The target was a 3'-5' exonuclease from Pseudomonadota: MDVPTLYLVDIECAALPEAGDDGAVCMLAPGLYLVESGLSRSRLYHAWKRRHVPTRLLVAPLREAPKCKGMAPGALTWLCARGYR

The starting design was an antibody Fv, its heavy chain (HC) and light chain (LC) each numbered sequentially: VH: QVQLVQSGAEVKKPGSSVKVSCKASGGSSDFDAAHWVRQAPGQGLEYLGYIRPNLRQNNYNEKFKGRVTITADKSTSTAYMELSSLRSEDTAVYYCARTERSDDDSYDEYWGQGTMVTVSS VL: DVVMTQSPLSLPVTLGQPASISCRSSQSVISIDGVNKMYWFQQRPGQSPRRLIYKASNRDSGVPDRFSGSGSGTDFTLKISRVEAEDVGVYYCMQSRHFPFTFGQGTKLEIK

Predicted starting complex, target first:
Amino acid sequence: MDVPTLYLVDIECAALPEAGDDGAVCMLAPGLYLVESGLSRSRLYHAWKRRHVPTRLLVAPLREAPKCKGMAPGALTWLCARGYR
Amino acid sequence: QVQLVQSGAEVKKPGSSVKVSCKASGGSSDFDAAHWVRQAPGQGLEYLGYIRPNLRQNNYNEKFKGRVTITADKSTSTAYMELSSLRSEDTAVYYCARTERSDDDSYDEYWGQGTMVTVSS
Amino acid sequence: DVVMTQSPLSLPVTLGQPASISCRSSQSVISIDGVNKMYWFQQRPGQSPRRLIYKASNRDSGVPDRFSGSGSGTDFTLKISRVEAEDVGVYYCMQSRHFPFTFGQGTKLEIK
Repeated sequence: MDVPTLYLVDIECAALPEAGDDGAVCMLAPGLYLVESGLSRSRLYHAWKRRHVPTRLLVAPLREAPKCKGMAPGALTWLCARGYR
Repeated sequence: QVQLVQSGAEVKKPGSSVKVSCKASGGSSDFDAAHWVRQAPGQGLEYLGYIRPNLRQNNYNEKFKGRVTITADKSTSTAYMELSSLRSEDTAVYYCARTERSDDDSYDEYWGQGTMVTVSS
Repeated sequence: DVVMTQSPLSLPVTLGQPASISCRSSQSVISIDGVNKMYWFQQRPGQSPRRLIYKASNRDSGVPDRFSGSGSGTDFTLKISRVEAEDVGVYYCMQSRHFPFTFGQGTKLEIK
């Protein structure tokens, strides 16, 4: 019973990613995202690199829920809907 | 080698609550998730919910909304499931399961021995 | 909730013969990252469930190679190439793509 890994993703590219149809991607700020994925860090990195063709990309798994202030609208709703406190 | 040990069998009256514990020994203290599943006598498996303590995340099956609470104590490597407003149909064996990262692409999964909860008047 | 439908529900098998269990989900269980969130569990009589197969086709550690999983999306199969006496028990498919996670009804495997 695997639960997806929570990743922090920072990206710079010509067209910034939007939230995915299944709600696996949450924008915290322009170019900064929380991503729930079953992929490894390396596979997620290469998937985003291929899809978005960025000039800068960082993908890091989170061990703890982030503390946030001043994030984009909808970020707290996304976290609450997935049971994060 | 991780071992999950659950608290002992309980007999409860309708309308009361039960709290089942699940303690891990061995393995990593950095587990990802603790899951709770139940099985009524002669029936299949039913998922209750999970907790990821490090991420402060809880998810409960809507069927049990308002009646189930899942908590964890990382210092004792123990997860808990509490079910309130008990009914006779809550009579079941309650299992805990834990997942731990084994590498980037997989998780090890461990199950407790189960806890029989009998609800009768 | 995603309904997981197993067939058959009762499976008497002659020792040493193959066995096959089908599981169908009411919705696709493929995540956006292309992973089938589909698992097979074995529950031997009087024991806790044990994971056999994760992500549709990967055998868990210590699972004999006579067990194999296949399928994608909505249709999945667990096969046992040669049934042994220790394989007696109930087999469950389970999906973790959609919350709440849901199990199939179970397939009781018996030696005839």

All structures and effects on binding came from computational prediction, not from laboratory measurement.

Trial 1 changed HC Arg52 to Phe and HC Arg56 to Leu in CDR-H2, and the modelled interaction got much weaker. HC Arg52 had rested against target Val3 and hydrogen-bonded to Tyr84 and the Pro4 backbone, while HC Arg56 had paired backbones with target Arg85. Phenylalanine cannot donate such side-chain bonds, but the variant could not be placed reliably, so the cause remained uncertain.

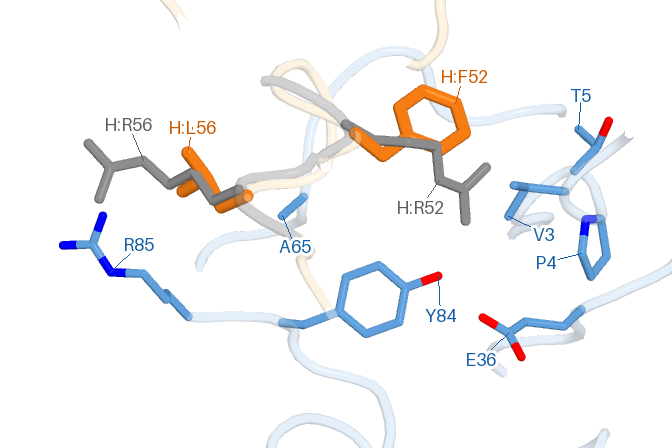
HC Arg52 to Phe and HC Arg56 to Leu, overlaid on the earlier pose, with old side chains gray, new ones orange, and target residues including Val3, Pro4, Tyr84 and Arg85 blue. The close-ups each come from a single predicted structure, whose polar contacts are dashed; the discussion ignores those that don't recur across predictions.

Trial 2, LC Arg97 to Lys in CDR-L3, was predicted to be neutral. Lysine preserved the salt bridge to target Asp22, suggesting that either positive side chain served, although LC Ile32 lost its contact with that aspartate. The starting sequence remained the working design.

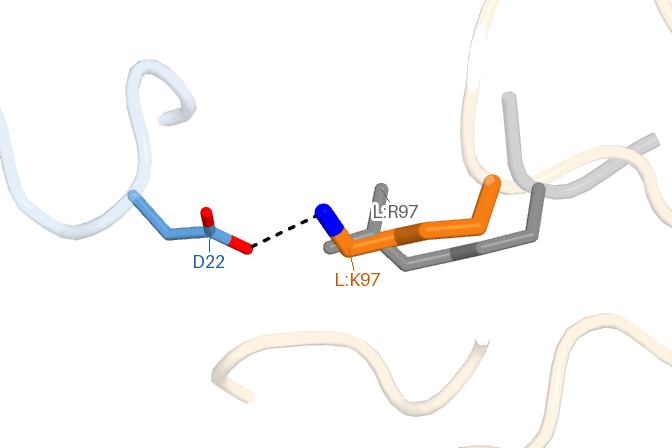
LC Arg97 to Lys beside target Asp22.

In trial 3, LC Ile32 to Ser in CDR-L1 and LC Asp60 to Ala in CDR-L2 were together favored by the calculation. Isoleucine had merely leaned on target Asp22, whereas serine hydrogen-bonded to it through both backbone and hydroxyl, plausibly a better match for a carboxylate. LC position 60 had no lasting target contact either way, but neither mutation was tested alone. Both entered the working design.

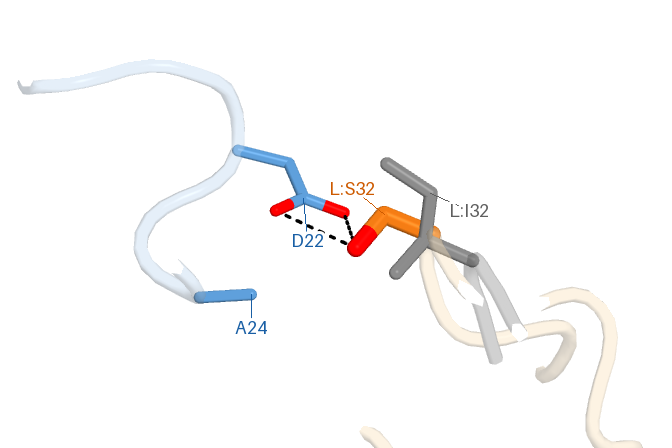
LC Ile32 to Ser near target Asp22 and Ala24.

Trial 4 changed LC Met38 to Leu in CDR-L1, leaving predicted binding about the same. Neither hydrophobic residue consistently touched the target, and methionine stayed.

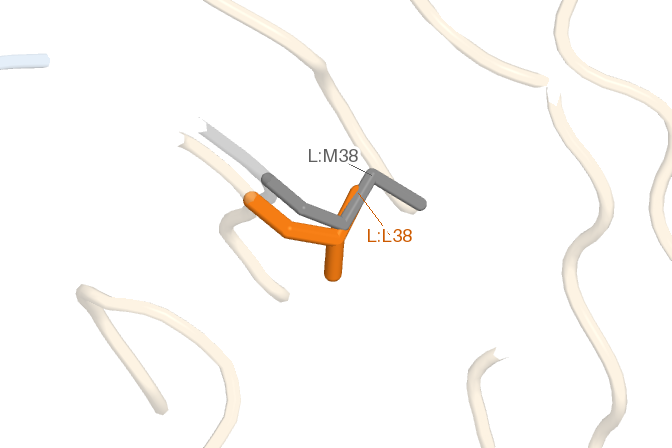
LC Met38 to Leu, with no target residue close enough to draw.

Trial 5 combined HC Arg56 to Val in CDR-H2 with HC Arg101 to Gln in CDR-H3 and was predicted to be strongly deleterious. Valine still lay against target Arg85 and kept the backbone bond to it, but glutamine lost the hydrogen bond HC Arg101 had made to target Thr5. That loss may have mattered, though the two effects could not be separated.

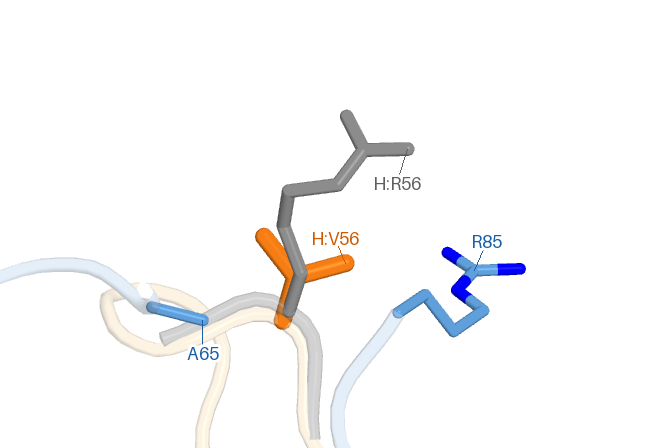
HC Arg56 to Val beside target Ala65 and Arg85.

With HC Arg52 to Val and HC Leu55 to Trp in trial 6, the modelled interaction got weaker. The short valine only grazed target Val3 and gave up the bonds to Pro4 and Tyr84. Leucine had nestled among target Leu6, Arg63, Glu64 and Tyr84, while tryptophan lay against Pro61, Leu62 and Arg63. HC Arg56 gained contacts, including a salt bridge to target Glu64, but HC Gln57 and HC Asn59 let go of the target's Arg82 backbone, suggesting that CDR-H2 had shifted unfavorably.

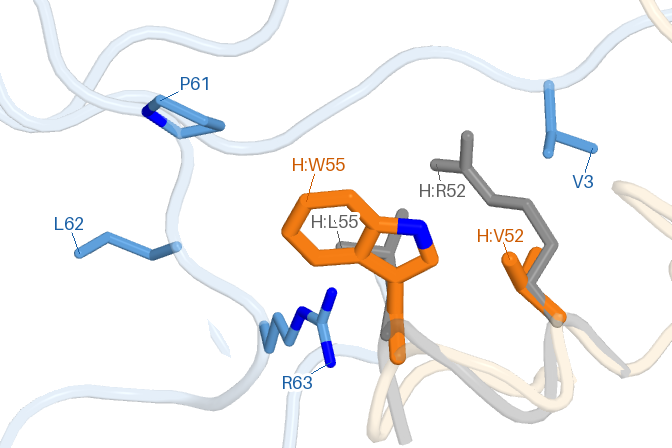
HC Leu55 to Trp and HC Arg52 to Val near target Val3, Pro61, Leu62 and Arg63, with the old binder overlaid on the new pose.

Trial 7, HC Asn58 to Ile in CDR-H2, was predicted to be beneficial and joined the working design. The backbone bond to target Gly83 persisted, and HC Arg52 lost its hydrogen bond to target Tyr84. These contacts did not explain the gain.

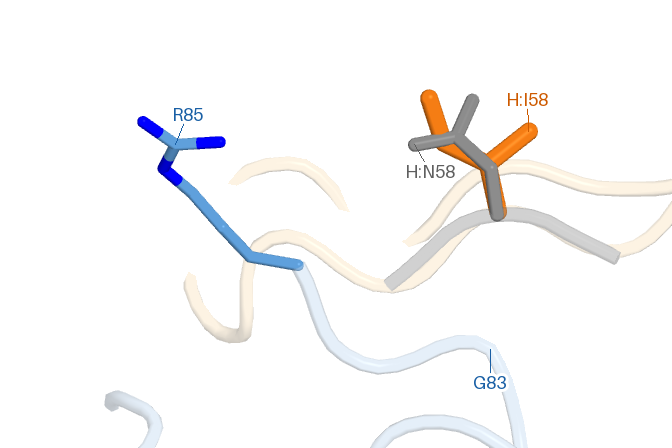
HC Asn58 to Ile beside target Gly83 and Arg85.

Trial 8 changed LC Lys37 to Trp in CDR-L1, and the modelled interaction got much stronger. Lysine had only brushed target Pro4 and Gly38, whereas tryptophan spread across Asp2, Val3, Pro4 and Gly38. Its broad, rigid ring probably covered this surface as a thin, flexible chain could not. LC Ser32 also gained contact with target Asp21, and LC Val35 with target Gly38. The mutation was carried forward.

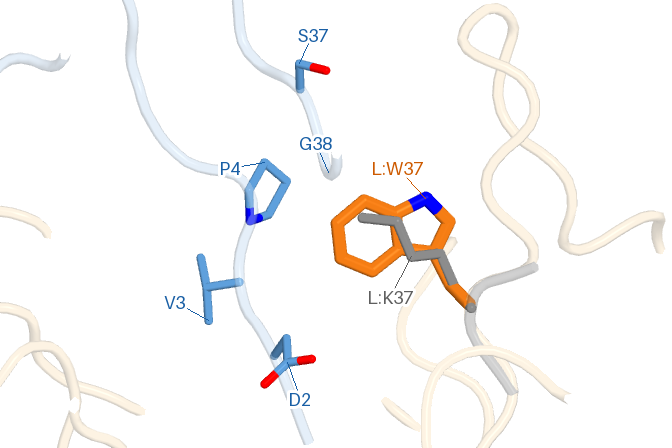
LC Lys37 to Trp among target Asp2, Val3, Pro4, Ser37 and Gly38.

In trial 9, HC Leu55 to Phe in CDR-H2 was disfavored by the calculation. Leucine had touched target Leu62, Arg63, Glu64 and Tyr84, but phenylalanine kept only Arg63. HC Asn54 also lost its backbone bond to target Ala65, and a new salt bridge from HC Arg56 to target Glu64 apparently did not compensate. As with tryptophan earlier, an aromatic ring seemed to fit poorly here.

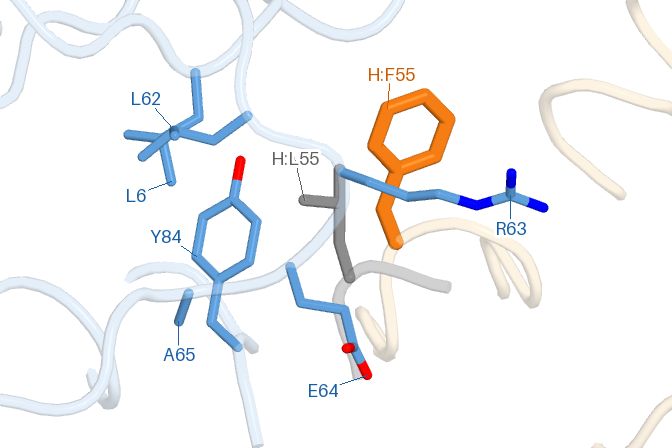
HC Leu55 to Phe among target Leu6, Leu62, Arg63, Glu64, Ala65 and Tyr84.

Trial 10, LC Ser32 to Asp in CDR-L1, made little difference to predicted binding. Aspartate hydrogen-bonded to the backbones of target Asp21 and Asp22 but brought its negative charge close to theirs. The effects may have cancelled, and serine was retained.

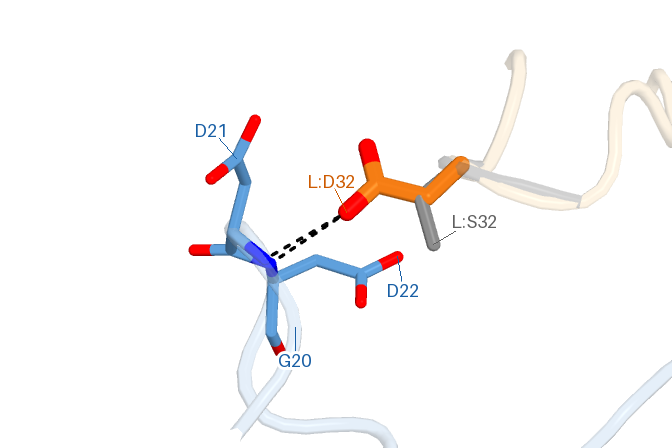
LC Ser32 to Asp near target Gly20, Asp21 and Asp22.

For trial 11, LC Met94 to Ile in CDR-L3, the calculation showed no clear preference. Both hydrophobic side chains sat against target Met1, and the working design kept its methionine.

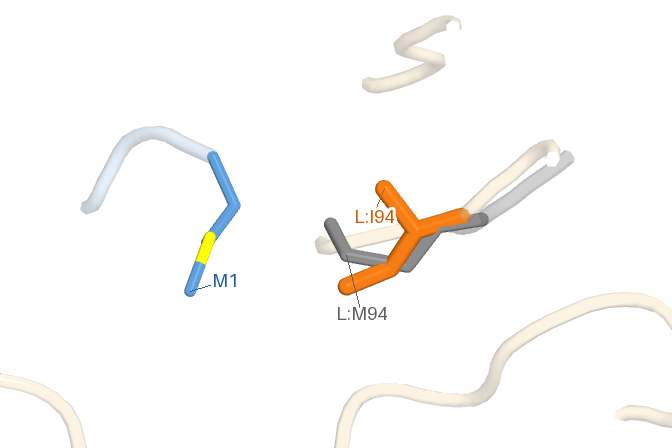
LC Met94 to Ile beside target Met1.

Trial 12 repeated LC Met38 to Leu, now next to LC Trp37, and it was again predicted to be neutral. The position still made no stable target contact, and the mutation was not kept.

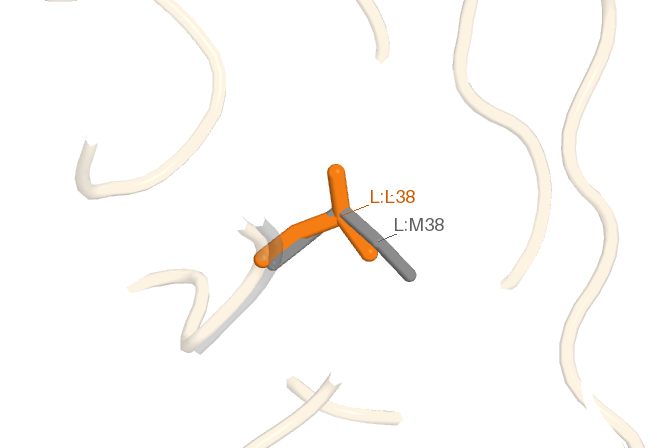
LC Met38 to Leu, with no target residue within drawing range.

Trial 13 changed HC Ser29 to Leu in CDR-H1, and the modelled interaction held steady. Neither residue engaged the target persistently, so the added bulk presumably had little to act on. Serine stayed.

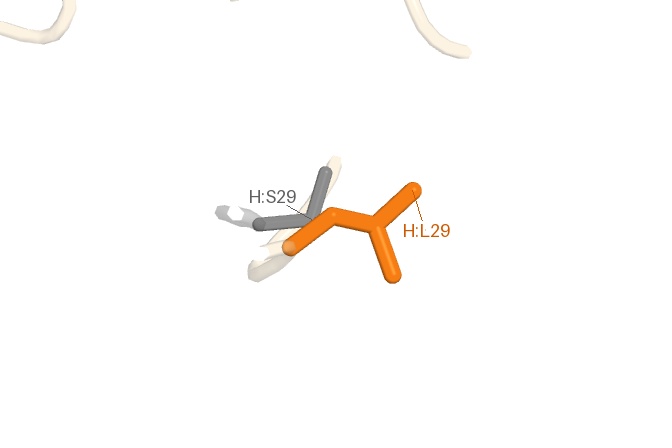
HC Ser29 to Leu, with no target residue near enough to show.

In trial 14, HC Gln57 to Trp and HC Ile58 to Asp in CDR-H2 were strongly disfavored by the calculation. Tryptophan touched target Arg82 and Gly83 but lacked glutamine's bond to the Arg82 backbone and its contact with Tyr84. Aspartate lost the backbone bond to target Gly83 and scarcely reached Arg85, where isoleucine had rested. HC Asn54 also released target Ala65, and HC Tyr50 left target Val3. Despite some new contacts elsewhere, the pair seemed to unseat the loop.

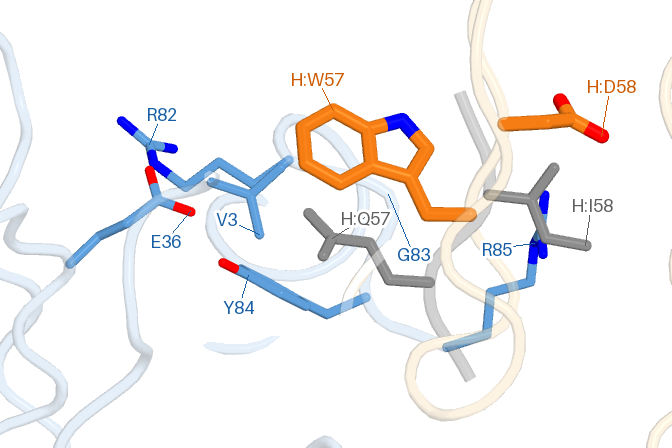
HC Gln57 to Trp and HC Ile58 to Asp, with target residues including Arg82, Gly83, Tyr84 and Arg85.

Trial 15, LC Ser32 to Arg, was predicted to be neutral and was not adopted. Arginine traded serine's hydrogen bonds to target Asp22 for a salt bridge to Asp21, while approaching the like charge of target Arg51. Gains and costs plausibly balanced.

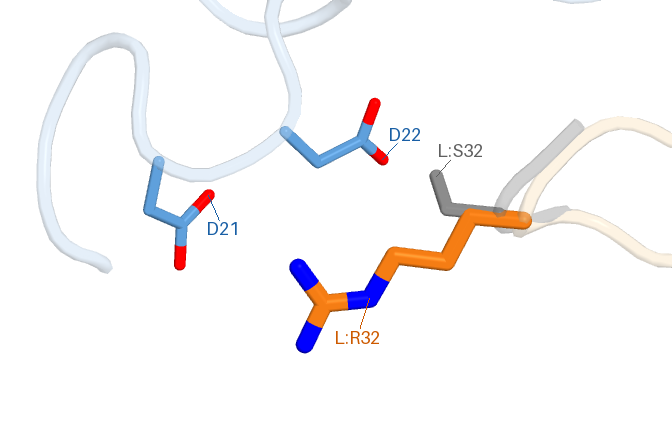
LC Ser32 to Arg beside target Asp21 and Asp22.

Trial 16 paired HC Glu100 to Arg in CDR-H3 with LC Ser32 to Thr, and the modelled interaction was essentially unchanged. HC position 100 had no sustained target contact with either charge. Threonine lay against target Asp21 and Asp22 without serine's hydrogen bonds, hinting that these were dispensable. Neither mutation was kept.

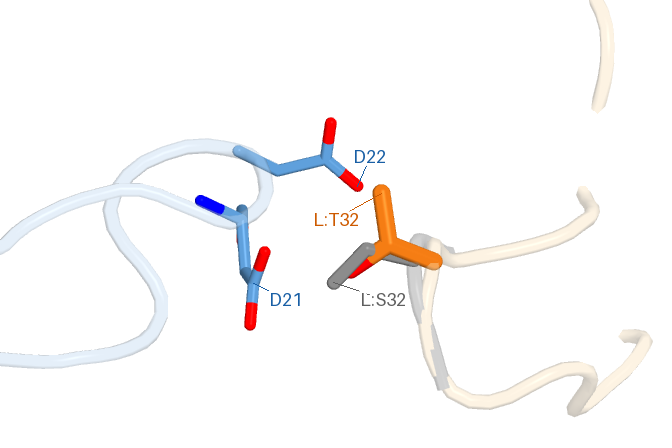
LC Ser32 to Thr beside target Asp21 and Asp22.

The best design overall was the working design from trial 8: VH: QVQLVQSGAEVKKPGSSVKVSCKASGGSSDFDAAHWVRQAPGQGLEYLGYIRPNLRQINYNEKFKGRVTITADKSTSTAYMELSSLRSEDTAVYYCARTERSDDDSYDEYWGQGTMVTVSS VL: DVVMTQSPLSLPVTLGQPASISCRSSQSVISSDGVNWMYWFQQRPGQSPRRLIYKASNRASGVPDRFSGSGSGTDFTLKISRVEAEDVGVYYCMQSRHFPFTFGQGTKLEIK

It carried HC Asn58 to Ile, LC Ile32 to Ser, LC Lys37 to Trp and LC Asp60 to Ala. The calculation favored it greatly over the start and modelled its interface with confidence.

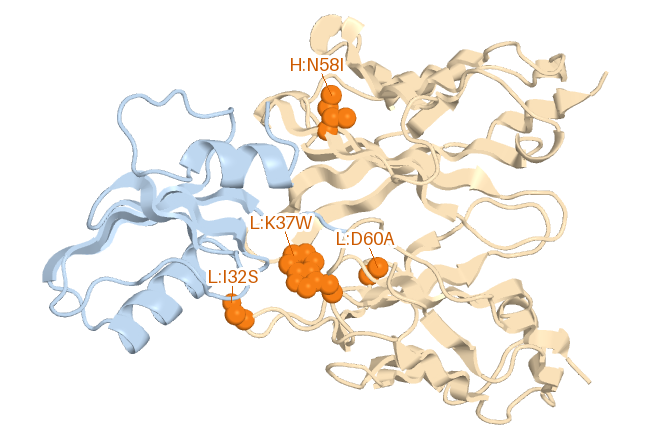
The whole final complex, with the target pale blue, the binder pale orange, and side chains that differ from the start as orange spheres.

Taken together, the predictions favored a binder that wrapped the target's N-terminus in aromatic and hydrophobic side chains. The clearest single gain came from LC Trp37, lying over target Asp2 to Pro4 and Gly38. Target Met1 sat among HC His35, HC Tyr47, HC Trp111, LC Phe41 and LC Met94, where isoleucine also served, while LC Tyr39 and LC Arg51 supplied polar partners for target Asp2.

Along target Leu62 to Ala65 and Arg82 to Arg85, the predictions favored a CDR-H2 that kept its bonds to the target backbone, with aliphatic HC Leu55 and HC Ile58 and polar HC Gln57. Near target Asp21 and Asp22 they were more permissive, accepting arginine or lysine at LC position 97 and varied polar or charged residues at LC position 32.

They argued against an aromatic ring at HC position 55, and against tryptophan at HC position 57 combined with aspartate at 58. Replacing HC Arg52, HC Arg56 or HC Arg101 was also disfavored, though only ever in paired mutations, so the cautious reading was to keep these arginines.